The target is VapC, a bacterial ribonuclease. Its binding site is largely helical, with an aromatic patch beside a short loop.

Target sequence: MNVVDTSGWLAYFAGEPNAKHFAPALQTPQELVVPTVTLYEVFKVVLRESSESAALQAVAAMQKGTVVDLSPKLALAASKLSLQHALPMADAIILATAQAFEATLWTQDAHFKGLDGVKYVVKK

The binder is a 72-residue miniprotein that meets this site with its first two helices.

Starting sequence: SAAEARLKDVVFKTLIFLAPYPDKYAKFLDIVQKYKGDSKKLAKETLAFLRQLHKEVPEKAAVQALIDELLQ

Structure prediction before any mutation:
């Protein structure tokens, strides 16, 4: 099972230098878990930087994975991770979701560097 | 510029479109990364790629829309 954070999705859709690192996880949607907060963040960024048409297409592609909403249990777990690791709210929710599914979290966001269950690549 | 904004949008939509085509995604990604910072060459290579893609995939109308946007 895989979770890709917002940074990895944007690298993939924008063709950033690290896009090839994220491609295997994103091209295996049957093993892909997508926290709803990641849909929010990707949609917002693509809407700002391109168009609503592109943002809707991006979110449609993301929904080929299994979308997971923020439950009360995940919200409490995310709060603890946020304090423990000094994570912003969205990052903590994504990590909590990955841990709940025993998924590998793929990211280029330095906030996750060195955390258990995280495959971090330096943003080039 | 309006042409650079169109190119950025077409490249983005093309990468999204190619998600079900891993080999075609990798091929187009190589083009995007090779010509990053050279809008004229990237536009030319993107157009050539899209015209070939139009021949290779069943979603003819979707690919034609990308070509039409690029040539606006």
């Amino acid at each position: 099972m895989n979770v890709v954070d917002t940074s990895g999705w944007l690298a993939y859709f924008a063709g950033e230098p690290n896009a090839k690192h994220f491609a295997p996880a994103l091209q295996t949607p049957q093993e892909l878990v997508v926290p709803t907060v990641t849909l929010y963040e990707v949609f917002k960024v693509v809407l700002r930087e391109s168009s609503e048409s592109a943002a809707l297409q991006a979110v449609a592609a993301m929904q080929k994975g299994t979308v997971v909403d923020l439950s009360p249990k995940l919200a409490l777990a995310a709060s603890k991770l946020s304090l423990q690791h000094a994570l912003p709210m969205a990052d903590a929710i994504i990590l909590a979701t990955a841990q709940a599914f025993e998924a590998t979290l793929w990211t280029q966001d330095a906030h996750f560097k060195g955390l258990d269950g995280v495959k971090y690549v330096v943003k080039k | 510029s309006a042409a650079e904004a169109r190119l950025k949008d077409v490249v983005f939509k093309t990468l999204i479109f190619l998600a079900p085509y891993p080999d075609k995604y990798a091929k187009f990604l190589d083009i995007v990364q090779k010509y990053k910072g050279d809008s004229k060459k990237l536009a030319k290579e993107t157009l050539a790629f899209l015209r070939q893609l139009h021949k290779e995939v069943p979603e003819k109308a979707a690919v034609q829309a990308l070509i039409d946007e690029l040539l606006q």

All structures here are modeled, so every effect on binding is a prediction rather than a measurement. Each variant is made from, and compared with, the best binder so far, called the template. Mutations are always in the binder.

## Variant 1

Binder Ile16, in helix 1, rests against target Phe13, Gln57 and Ala58. With p.Ile16Phe, predicted affinity decreases. The ring keeps these partners and adds target Ala54, so its bulk or shape may fit less comfortably despite the extra contact.

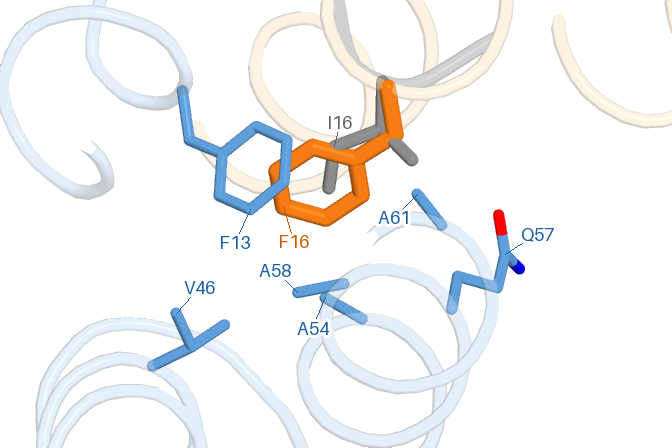
Mutation p.Ile16Phe near target Phe13, Gln57 and Ala58, with the old side chain gray, the new one orange and target residues blue. Only one of the repeated predictions is pictured each time, with dashes for its possible hydrogen bonds; the text follows the consensus of the predictions, so the two can differ.

## Variant 2

In helix 2, p.Leu29Glu replaces a leucine lying against target Gly15, Ala19 and Lys20. Predicted affinity decreases sharply. The model cannot place this variant reliably, but burying a charge on a nonpolar patch is a plausible cost.

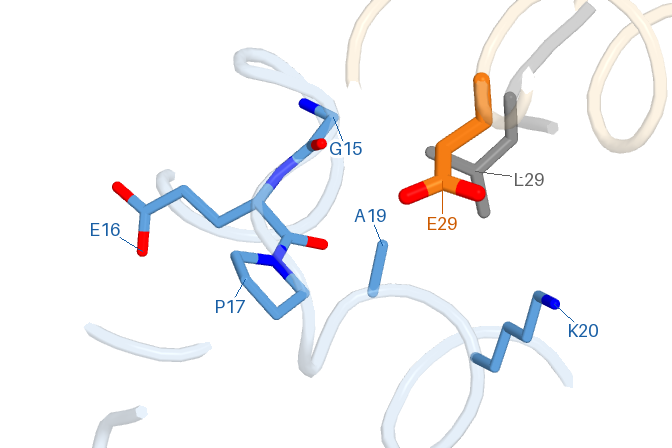
Mutation p.Leu29Glu beside target Gly15, Ala19 and Lys20.

## Variant 3

Mutation p.Leu29Gly removes the same side chain altogether, and predicted affinity decreases. Glycine makes no lasting contact, while binder Asp30 loses its salt bridge to target Lys20 and binder Gln33 its hydrogen bond to the target Glu16 backbone. Leucine probably helps seat this stretch of helix.

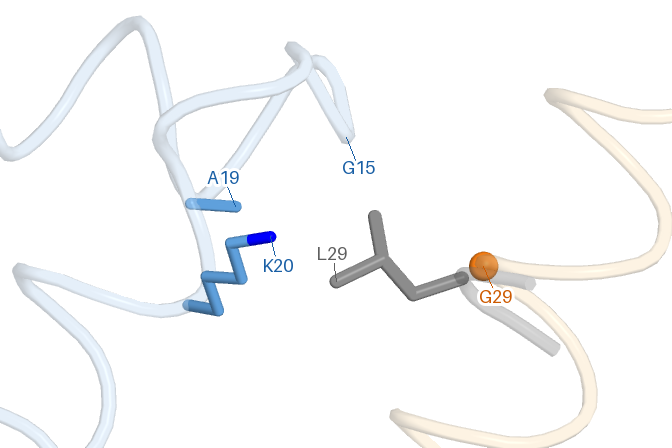
Mutation p.Leu29Gly with target Gly15, Ala19 and Lys20.

## Variant 4

Binder Asp9, in helix 1, hydrogen-bonds to target Ser50 and Ser51. After p.Asp9Met, predicted affinity is essentially unchanged, and the template keeps aspartate. Methionine leans on target Ser50, perhaps compensating for the lost bonds.

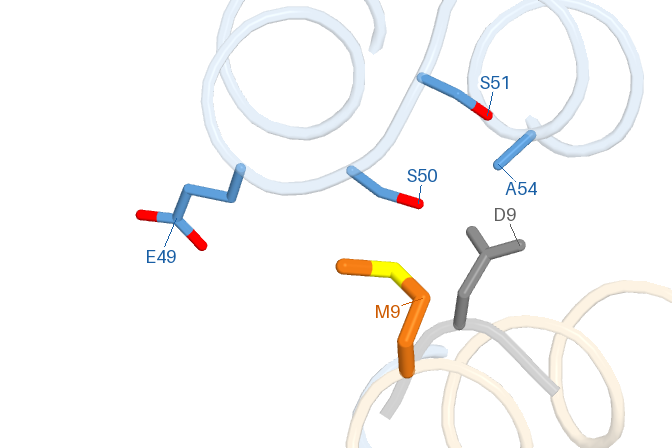
Mutation p.Asp9Met near target Ser50 and Ser51.

## Variant 5

Binder Tyr25, in helix 2, lies against target Tyr12 and hydrogen-bonds to its backbone. Predicted affinity decreases with p.Tyr25His. Histidine retains the packing but not the bond, probably because it lacks the reach of the tyrosine hydroxyl.

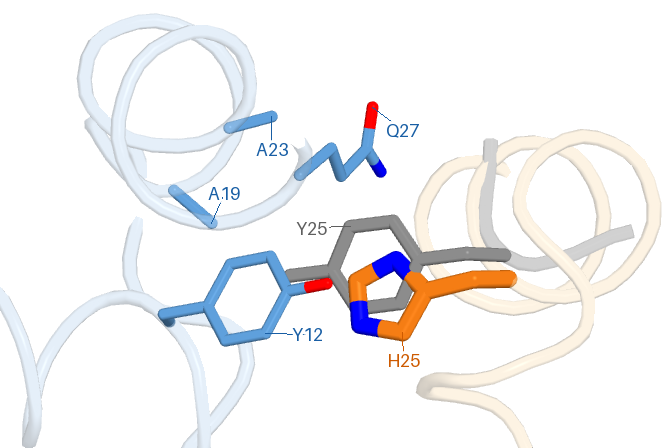
Mutation p.Tyr25His beside target Tyr12 and Ala23.

## Variant 6

Mutation p.Lys36Met alters a binder loop residue that only grazes target Pro17. Predicted affinity increases, and this variant becomes the template. Methionine merely brushes target Gly15, so the contacts do not explain the gain.

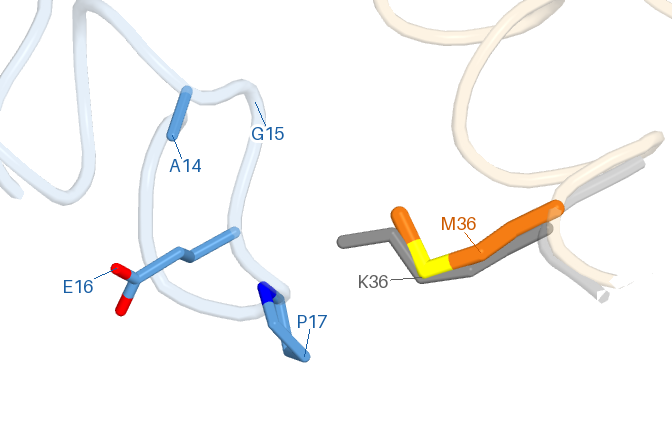
Mutation p.Lys36Met near target Gly15 and Pro17.

## Variant 7

Mutation p.Asp9Pro replaces the aspartate bonded to target Ser50 and Ser51. Predicted affinity decreases. Unlike methionine, proline offers no steady contact in exchange, and binder Lys13 loses its hold on target Ser53. Proline lacks a backbone amide hydrogen and may also distort helix 1.

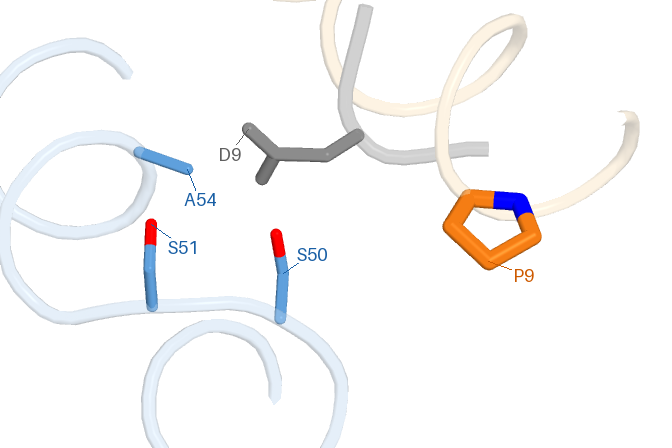
Mutation p.Asp9Pro with target Ser50 and Ser51.

## Variant 8

With p.Tyr25Leu, an aliphatic side chain replaces the ring that meets target Tyr12. The decrease in predicted affinity is large. Leucine still touches that residue but cannot hydrogen-bond to it, and binder Leu29 and Gln33 both lose contact with target Gly15. Tyrosine may therefore help position helix 2.

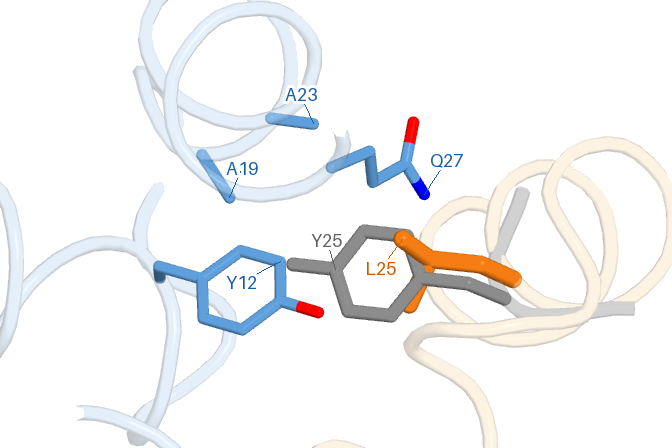
Mutation p.Tyr25Leu near target Tyr12 and Ala23.

## Variant 9

Mutation p.Tyr25Ile puts a beta-branched residue opposite target Tyr12. Predicted affinity decreases steeply. Isoleucine contacts target Tyr12 and Gln27, but the tyrosine's hydrogen bond is gone. Nonpolar contact alone seems a poor substitute for the ring and its hydroxyl.

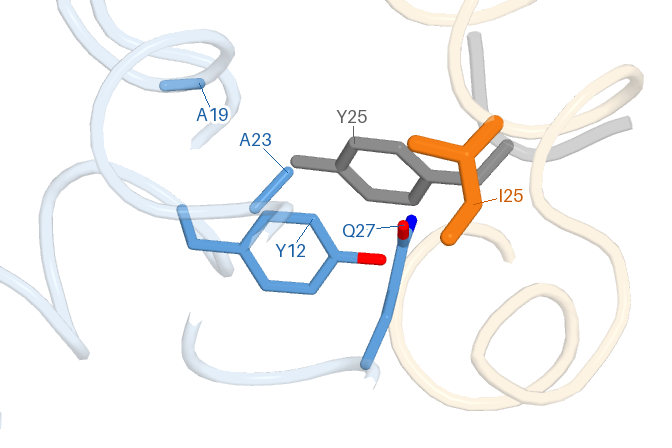
Mutation p.Tyr25Ile beside target Tyr12 and Gln27.

## Variant 10

Binder Phe12, in helix 1, nestles among target Phe13, Ala14 and Val46. Mutation p.Phe12Glu greatly decreases predicted affinity. Glutamate trades that packing for a hydrogen bond to target Ser50, which probably cannot repay leaving a hydrophobic patch uncovered.

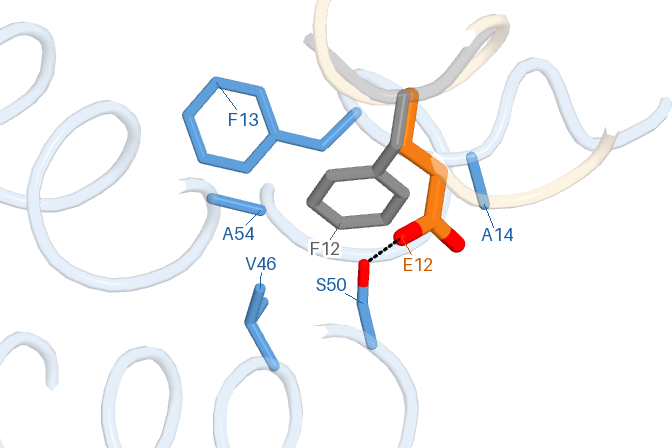
Mutation p.Phe12Glu with target Phe13, Ala14, Val46 and Ser50.

## Variant 11

This variant combines p.Leu15Asn and p.Ala48Pro. Binder Leu15, in helix 1, contacts target Phe13 and Ala14, whereas binder Ala48, in helix 3, has no stable target partner. Predicted affinity increases, and both mutations enter the template.

The asparagine touches target Phe13 and hydrogen-bonds to its backbone, while the proline remains off the interface. Binder Lys8 also gains a salt bridge to target Glu49, and binder Val32 meets target Gly15. The new backbone bond is an attractive explanation, but the two mutations' effects cannot be separated.

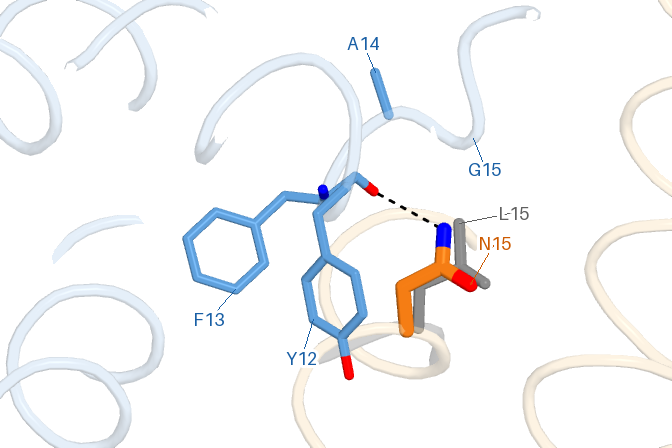
Mutation p.Leu15Asn near target Phe13 and Ala14.

## Variant 12

Mutation p.Asn15Ile replaces the amide bonded to the target Phe13 backbone, and predicted affinity decreases. Isoleucine preserves only the packing, and binder Val32 parts from target Gly15. Since binder Pro48 is still present, this supports a contribution from the asparagine itself, likely through its hydrogen bond.

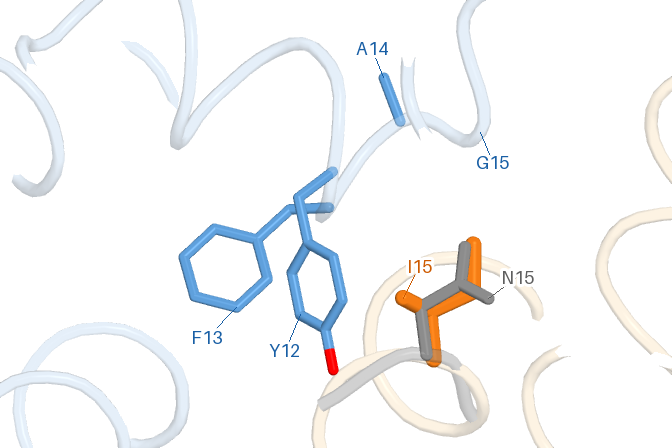
Mutation p.Asn15Ile beside target Phe13 and Gly15.

## Variant 13

In helix 1, p.Val11Ala shortens a residue skimming target Phe13 and Ala14, while p.Ile16Gln replaces the isoleucine against target Phe13, Gln57 and Ala58. Predicted affinity decreases markedly. Alanine just reaches target Phe13; glutamine keeps the isoleucine's partners and hydrogen-bonds to the target Ala54 backbone. Burying a polar amide may cost more than this bond returns, although either mutation could be responsible.

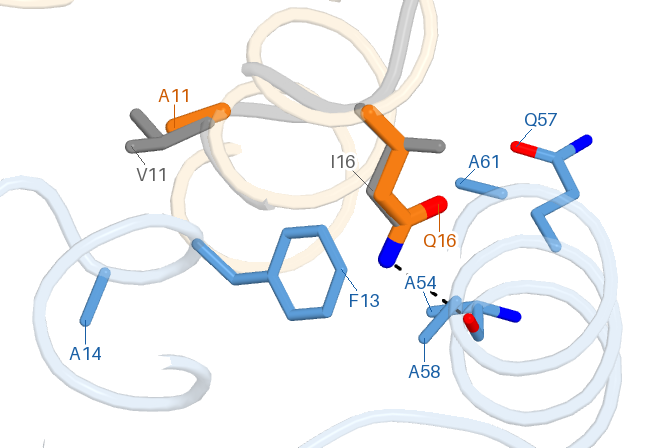
Mutations p.Ile16Gln and p.Val11Ala with target Phe13, Ala54 and Gln57.

## Variant 14

Mutations p.Lys13Tyr and p.Ala19Met both lie in helix 1. The lysine hydrogen-bonds to target Ser53 and touches Ala54, and the alanine has only glancing contact with target Tyr12 and Gln27. Predicted affinity stays about level, so neither is kept.

Tyrosine lies against target Ala54 and Gln57, and methionine reaches target Trp9, Tyr12 and Leu26. Lost polar interactions with target Glu49, Ser51 and Ser53 may cancel the added packing.

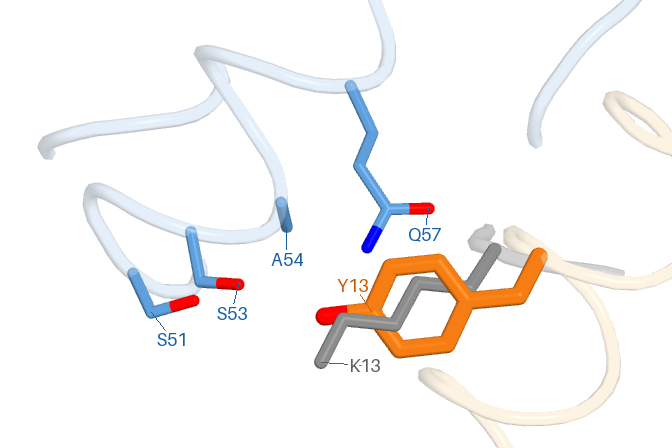
Mutation p.Lys13Tyr near target Ser53, Ala54 and Gln57.

## Variant 15

Here p.Tyr25Ile and p.Leu29Glu come together, replacing the tyrosine on target Tyr12 and Ala23 and the leucine on target Gly15, Ala19 and Lys20. A large decrease in predicted affinity follows. Isoleucine touches target Tyr12 without the backbone bond, and glutamate makes only marginal contacts. Each mutation is unfavorable alone, and neither appears to rescue the other.

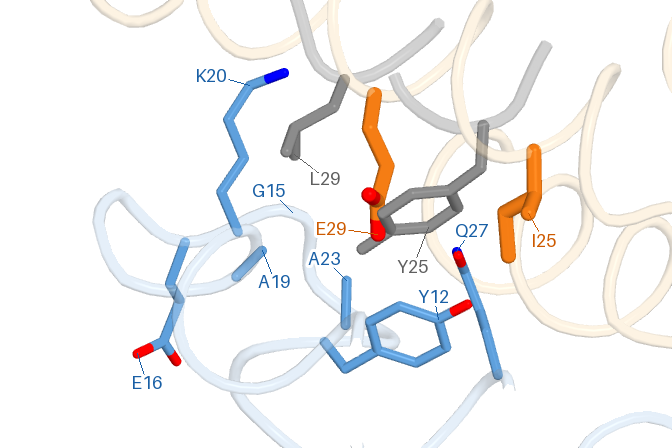
Mutations p.Leu29Glu and p.Tyr25Ile beside target Tyr12, Ala19 and Lys20.

## Variant 16

Mutation p.Ala19Gln lengthens the binder residue that scarcely reaches target Tyr12 and Gln27. Predicted affinity increases, making this the template. Glutamine hydrogen-bonds to the target Leu26 backbone, apparently spanning a gap that alanine leaves open.

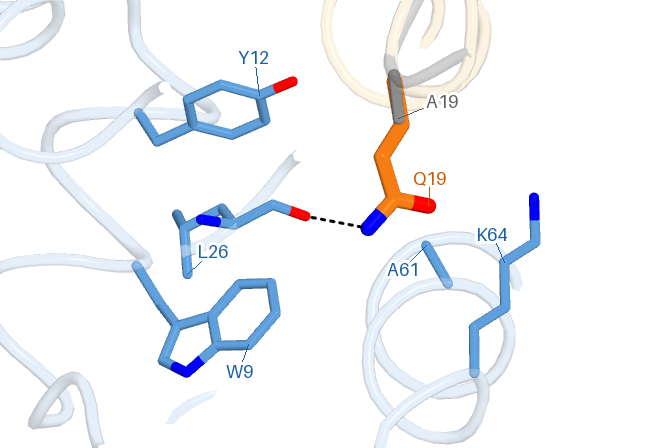
Mutation p.Ala19Gln with target Tyr12 and Leu26.

## Variant 17

Mutation p.Lys13Arg replaces the lysine resting on target Ser53 and Ala54, and p.Gln19Leu replaces the glutamine bonded to target Leu26. Together they decrease predicted affinity. Arginine touches target Ala54 and hydrogen-bonds to Gln57, while leucine contacts target Tyr12, Leu26 and Ala61. Losing the backbone bond may outweigh these gains, but neither mutation is tested alone.

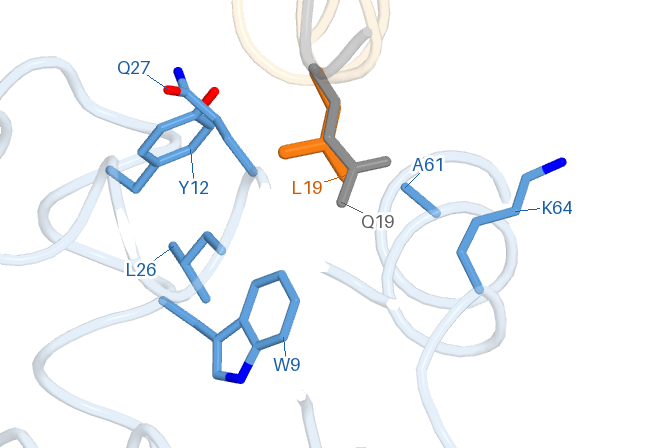
Mutation p.Gln19Leu near target Tyr12, Leu26 and Ala61.

## The final design

Variant 16 is the best overall, with predicted affinity far above that of the starting design. It carries p.Leu15Asn, p.Ala19Gln, p.Lys36Met and p.Ala48Pro, and its interface is modeled with confidence.

Final sequence: SAAEARLKDVVFKTNIFLQPYPDKYAKFLDIVQKYMGDSKKLAKETLPFLRQLHKEVPEKAAVQALIDELLQ

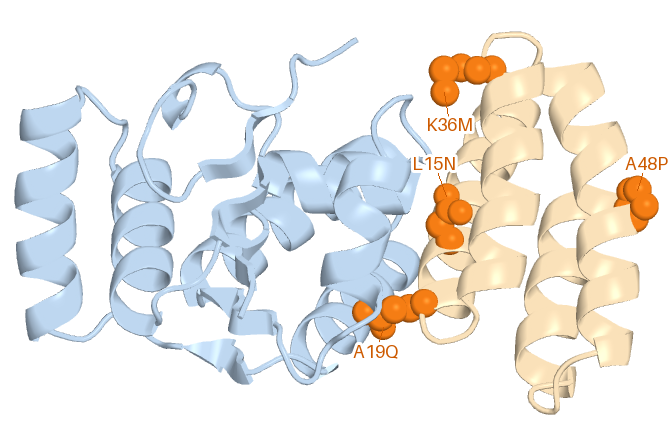
The final complex, with the target pale blue, the binder pale orange and side chains that differ from the start as orange spheres.

The predictions favor a hydrophobic center of binder Phe12 and Ile16 around target Phe13, with binder Leu29 against target Gly15, Ala19 and Lys20. Around this center, they favor side chains that hydrogen-bond to the target's backbone: binder Asn15 to target Phe13, binder Gln19 to target Leu26, and binder Tyr25, which also supplies aromatic packing, to target Tyr12. Binder Lys8 and Asp9 add polar contacts, although position 9 tolerates methionine. Methionine is also preferred to lysine at binder position 36, for reasons that remain unclear.

In the binder, the predictions disfavor glutamate at positions 12 and 29, glycine at 29, proline at 9, phenylalanine at 16 and every tested replacement for Tyr25. Extra packing alone does not ensure higher predicted affinity, especially when it displaces a hydrogen bond to the target's backbone.